The target is the transcriptional repressor NrdR: MHCPFCRHPDSRVVDSRTTDDGTSIRRRRQCPDCSRRFTTVETASLMVIKRSGVTEPFSRTKVISGVRKACQGRPVTEDALAQLGQRVEEAVRATGSAELTTHDVGLAILGPLQELDLVAYLRFASVYRAFDSLEDFEAAIAELREHRLPAERSGGGTCGTGTVPVPAGTAD

The binder starts as: LKKIKKKYKKKLRKAAKADDFDEFNDIAFDFFGFDFDDDDDDEINRIIFRFYNAAINEALRRQQRRRRRRQ

Modelled complex:
Amino acid sequence: MHCPFCRHPDSRVVDSRTTDDGTSIRRRRQCPDCSRRFTTVETASLMVIKRSGVTEPFSRTKVISGVRKACQGRPVTEDALAQLGQRVEEAVRATGSAELTTHDVGLAILGPLQELDLVAYLRFASVYRAFDSLEDFEAAIAELREHRLPAERSGGGTCGTGTVPVPAGTAD
Amino acid sequence: LKKIKKKYKKKLRKAAKADDFDEFNDIAFDFFGFDFDDDDDDEINRIIFRFYNAAINEALRRQQRRRRRRQ
């Protein structure tokens, strides 16, 4: 690997450590020419199969970028997106598969996205769960309300727990 | 390619006008799911999310009407 400082074509590994999640190897490298040190990260290969049949490497950055688009207009931070991207990568690598489809990636995004933002979740879910009618959206919304509010209907007169559902029906 | 993106927008708008969720989802899948590439057209994204936002809002209205009828 070229030195990022003087562009010498080689470097020596002086230290290697597995990251905390065990999915990567962090290596400290030293240039033999300029003696400066830099860090690299190595990860197991994982390929994604497009619907066209073409394969490409899995990219956490592409996951984050796509979810960011689904979150347009939503109160979601870049830190939350980064954490979601990490959780998705961890989940897909935990399957042990060397290849997965774009549909598999999409399904792996749904769980973390549901925890992050329900509107973005519904936007994403309609594609990956193939909603074909308004009834499918109604069912998904109803399921989310039951899951999020098992005994928490605000019946006690205390609203403002930030409950999901969201009266967002007036959001257009 | 501009020609491909223009044809894509036309297909999305046609499916949205027809309320054809299956066709719309199939087209959007290529842009939304796997092809999280950095050169996505902002207009394409707006067409997609406008359609889904409208569907979500209508589903909320229908669910609210059902609740009132059950009372």

However plausible they seem, the structures and binding effects described here are computed predictions, not measurements.

In the binder's loop, F34 rests on target T102 and D35 forms a salt bridge with target K50. Were the binder to carry F34W and D35E, how would it fare relative to the starting design?

Likely better, and this becomes the working design. W34 spreads across target V48, E56, F58, S59, K62, T102 and V105, while E35 lies against K50 and hydrogen-bonds to T102 and the R51 backbone. The larger ring and longer acid probably reach more surface, though neither swap can be credited alone.

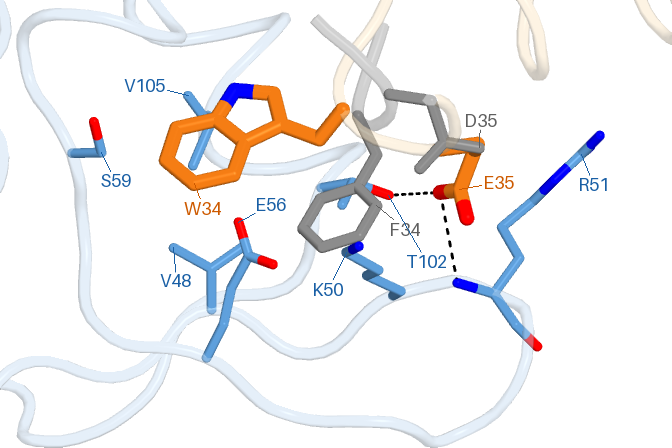
F34W and D35E, with old side chains gray, new ones orange and target residues, including V48, K50 and T102, blue. These views use one predicted model apiece and draw its polar contacts as dashes; the text counts only contacts that most of the models share.

Binder F29, in helix 2, contacts target R51, T102, H103, V127 and Y128, and binder F49, in helix 3, meets target K69, A70 and R123. Which direction does binding move with F29K and F49Y?

Sharply downward, by prediction, so both are dropped. No reliable bound arrangement emerges. Replacing a well-packed ring with a positive charge beside target R51 is a plausible cause, but F49Y may contribute.

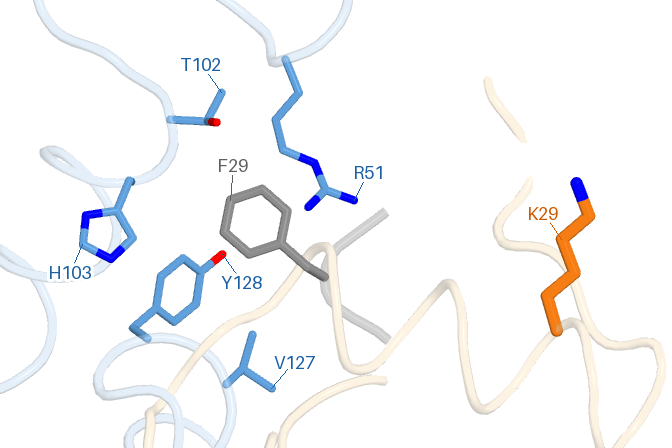
F29K overlaid on the earlier pose, near target R51, T102, H103, V127 and Y128.

Binder F29 occupies that same patch, and its helix 2 neighbor F31 touches target K69. Do F29Y and F31Y damage the interface?

No, binding likely holds, and the working design is unchanged. Y29 preserves the ring's packing and adds hydrogen bonds to target T102 and the H103 backbone, while Y31 meets K69 as before. The added bonds bring the pair no evident net gain.

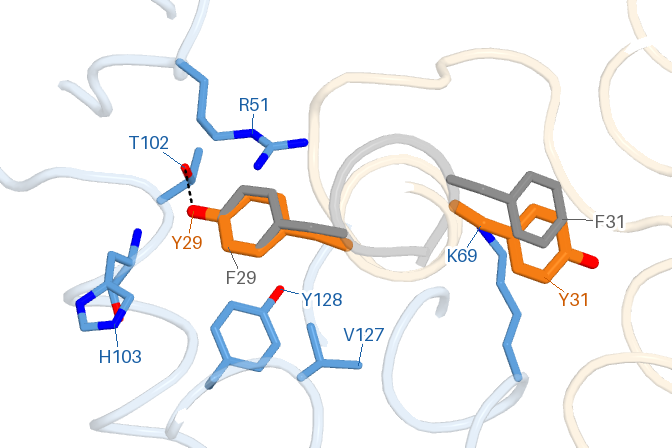
F29Y and F31Y with target residues including K69, T102 and H103.

Binder N53, in helix 3, hydrogen-bonds to target R123. How does the N53D variant fare compared with the working design?

It is predicted to fare better and is kept. D53 forms a salt bridge with R123, probably gaining charge attraction with almost no change in shape.

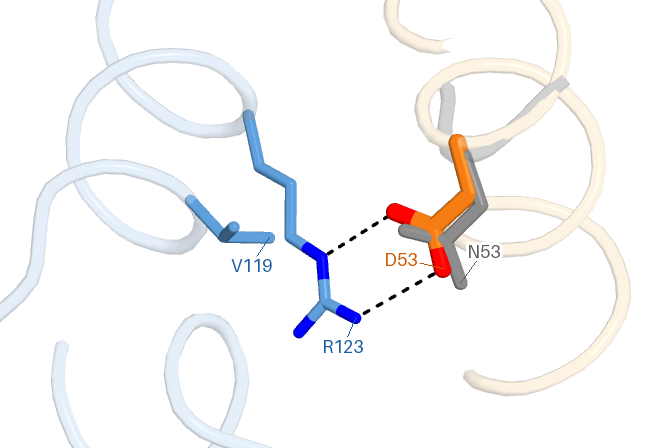
N53D beside target V119 and R123.

Binder R50, in helix 3, has no lasting contact with the target. Were the binder to carry R50N, how would it fare?

Likely on par with the working design, so R50 stays. N50 finds no partner either, which probably explains the indifference.

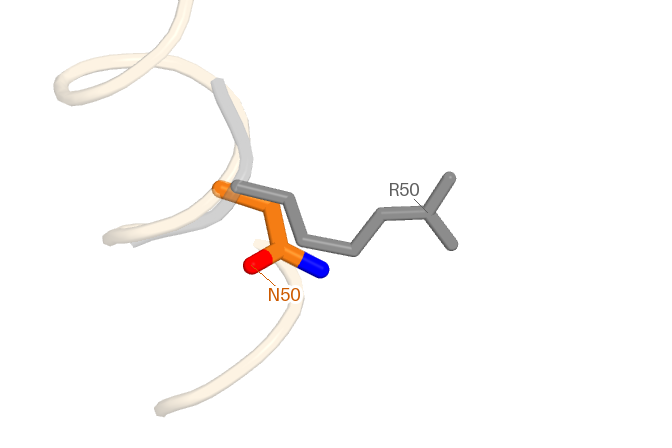
R50N, with no target residue near enough to draw.

Binder R46, a turn earlier, also lacks a steady target partner. Which way does binding move with R46Q?

Predicted binding stays flat, and the swap is set aside. Q46 likewise stays clear of the target, so this charge seems dispensable.

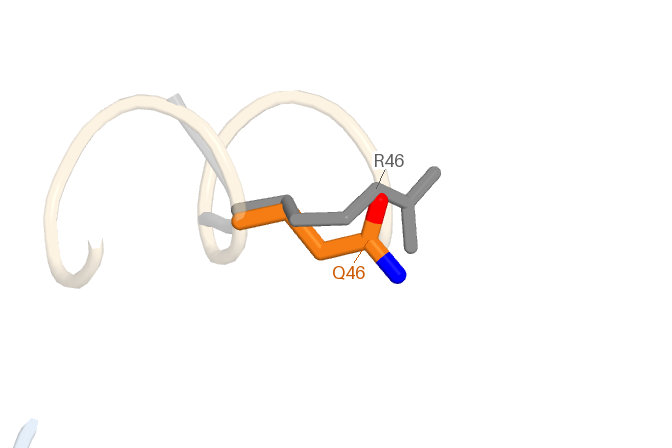
R46Q, with no target residue within drawing range.

Binder F36 sits in the loop without consistently touching the target. Does F36Y harm the interface?

No, binding is expected to hold, and F36 remains. Y36 only grazes target K69, apparently leaving its hydroxyl little to do.

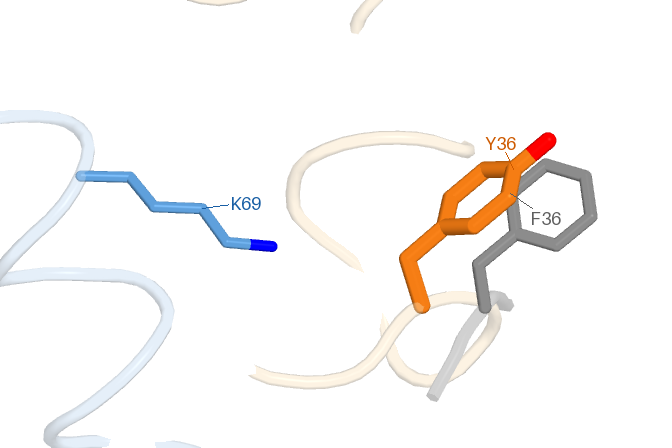
F36Y near target K69.

Binder K7, in helix 1, and R46 make no sustained target contact. F29 sits against target R51, T102, H103, V127 and Y128, and binder N45, in helix 3, brushes target K69 and Q72. How does a variant with K7M, F29Y, N45D and R46Q compare with the working design?

It fares better in the prediction, and all four swaps carry forward. D45 forms a salt bridge with target K69 and a hydrogen bond to Q72, and Y29 again bonds to target T102 and the H103 backbone. M7 remains out of contact, and Q46 just skims Q72. The polar bonds of D45 and Y29 are the likeliest contributors, but this trial cannot separate them.

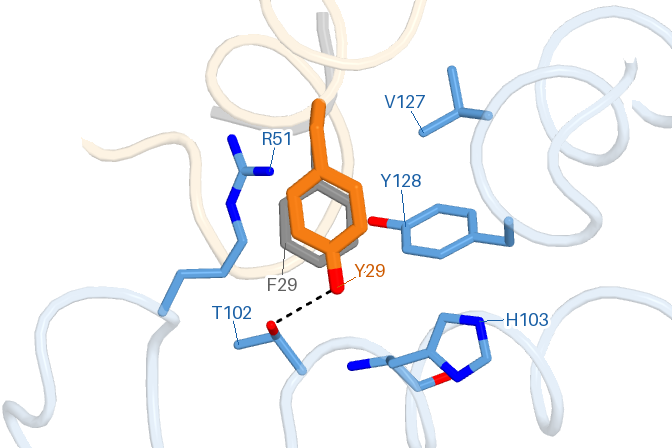
F29Y among target R51, T102, H103, V127 and Y128.

Binder F36 now leans on target K69. Were the binder to carry F36A, how would it fare?

Likely better than the working design, which takes on the swap. A36 only brushes target K62 and K69. Binder D37 loses both a salt bridge to target K50 and an unfavorable approach to target E56. Shedding the ring may let the loop settle differently, but the contacts give no clear explanation.

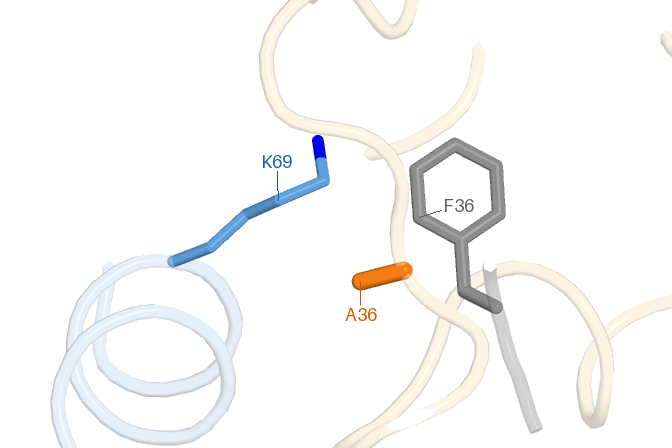
F36A near target K69.

Binder D42, in helix 3, makes glancing contact with target Q72. In which direction does D42E move binding?

Nowhere, as modelled, so D42 stays. E42 keeps the charge and has no stable target contact, suggesting a peripheral position.

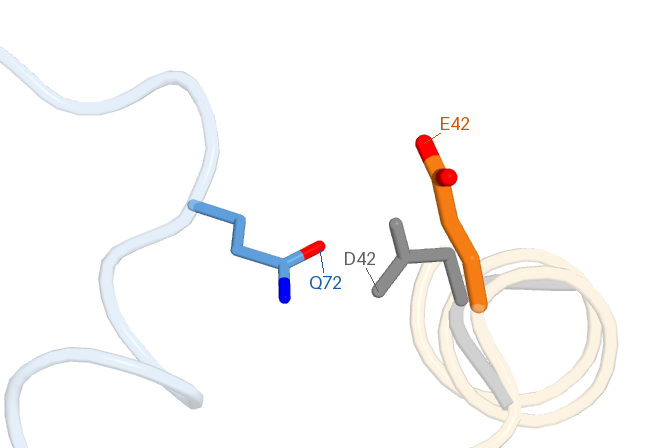
D42E near target Q72.

Binder F21, in helix 2, lies against target D132, S133, L134 and F137. Does F21L damage the interface?

No, binding likely holds, though the swap is not adopted. L21 covers target F131, D132, S133 and F137, so a nonaromatic hydrophobic side chain appears sufficient.

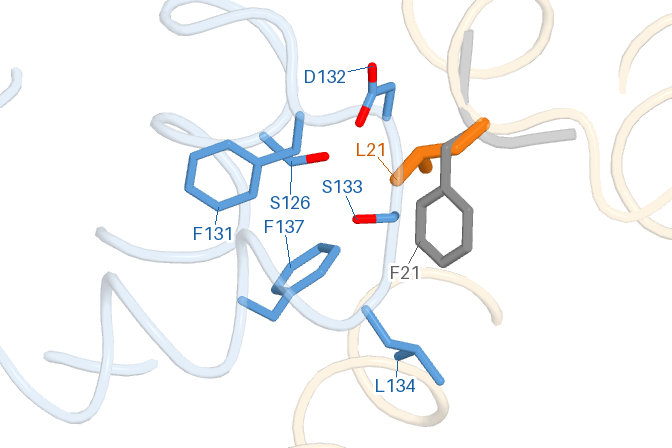
F21L with target residues including F131, D132, L134 and F137.

Binder F31 now only skims target K69. How does F31Y alone fare against the working design?

It is predicted to fare worse and is discarded. Y31 also just skims K69, but binder F32 loses its packing against target A70 and Y128, amid other shifts. The cost may be indirect, and might have masked a benefit of F29Y when the two were paired.

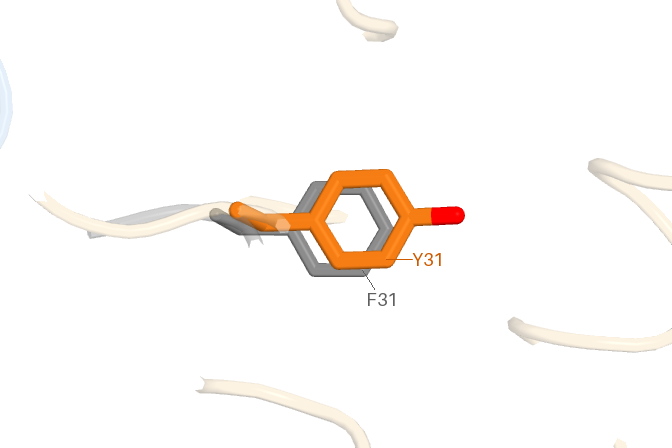
F31Y, with no target residue close enough to show.

Binder D22, in helix 2, lies near the like-charged target D132, and Y29 is packed and hydrogen-bonded at target T102 and H103. In helix 3, I56 contacts target L122 and F137, and L60 contacts target I141. Were the binder to carry D22T, Y29I, I56M and L60S, how would it fare?

Likely far worse, and none is kept. The variant has no trustworthy predicted placement on the target. Losing the Y29 ring and altering hydrophobic packing could outweigh any relief of repulsion, but no single swap can be blamed.

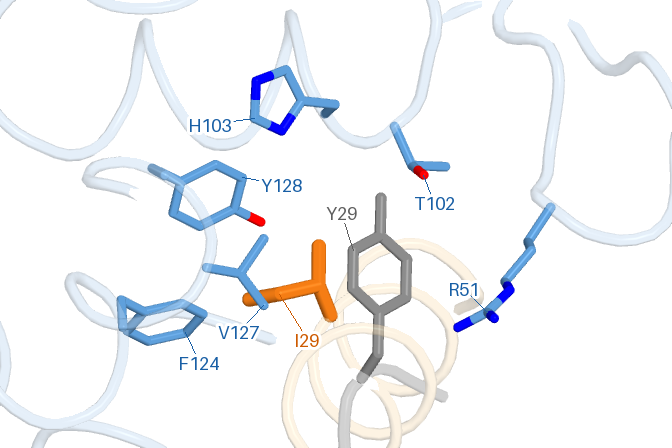
Y29I overlaid on the earlier design's target patch, including R51, T102, H103 and Y128.

Binder W34 nestles among target V48, K50, P57, F58, S59, K62, V63 and T102 and hydrogen-bonds to E56. Which direction does binding move with W34R?

Steeply downward in the prediction, so W34 stays. R34 merely grazes target K50, and binder F32 comes away from target A70, R123 and F124. A flexible cation probably cannot replace a broad ring in a pocket flanked by lysines.

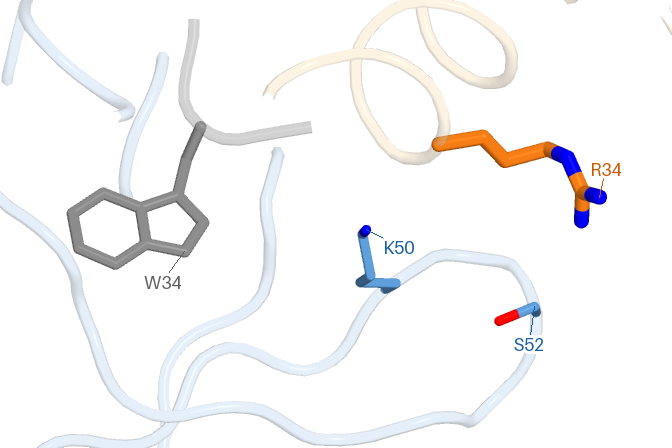
W34R near target K50 and S52, with the old binder overlaid on the new pose.

Binder E35 lies against target K50 and hydrogen-bonds to T102 and the R51 backbone, while binder E43, in helix 3, has no regular target partner. Do E35Q and E43G damage the interface?

Yes, binding likely suffers greatly, and both are rejected. Q35 loses those bonds and only brushes target K69. The negative charge probably matters beside target K50 and R51, although glycine could also destabilize helix 3.

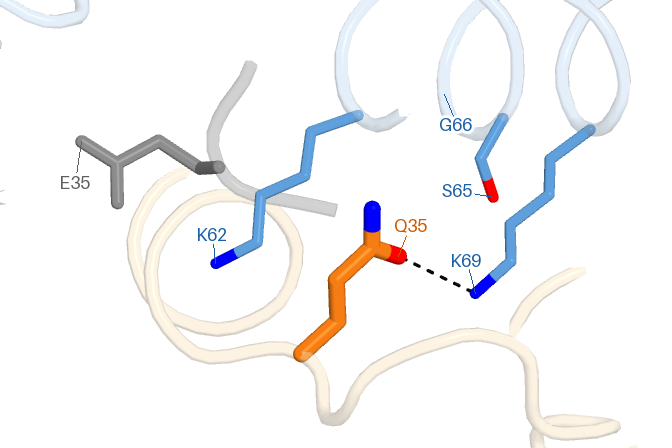
E35Q near target K62, S65, G66 and K69, with the old binder overlaid on the new pose.

The best design carries K7M, F29Y, F34W, D35E, F36A, N45D, R46Q and N53D, and is predicted to bind far better than the start: LKKIKKMYKKKLRKAAKADDFDEFNDIAYDFFGWEADDDDDDEIDQIIFRFYDAAINEALRRQQRRRRRRQ

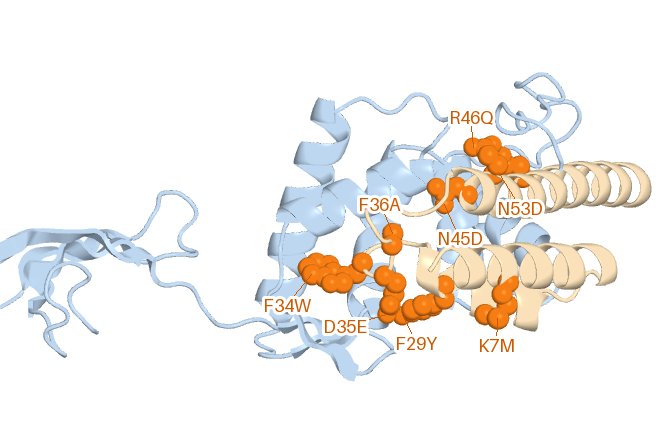
The final complex, with the target pale blue, the binder pale orange and changed side chains as orange spheres.

The predictions favor a binder that anchors aromatic rings in NrdR and offers acids to its basic residues. They favor tryptophan at binder position 34 for the pocket around target V48 and F58, and a ring at 29, where tyrosine can also bond to target T102 and H103. Aspartate at 53, facing target R123, is the best-supported acid, while the evidence for glutamate at 35 and aspartate at 45 comes from combined swaps. Alanine is preferred at 36, phenylalanine or leucine serves at 21, and positions 42, 46 and 50 tolerate the swaps tried.

The modelled interface also rests on binder residues never varied alone. F32, F49 and Y52 gather around target R123, I56 and L60 cover target L122, F137 and I141, D26 and D30 pair with target R51, and R62 and R66 pair with target E135 and E138. The predictions argue against arginine at 34 and tyrosine at 31 and, less certainly, against removing the ring at 29 or the charge at 35.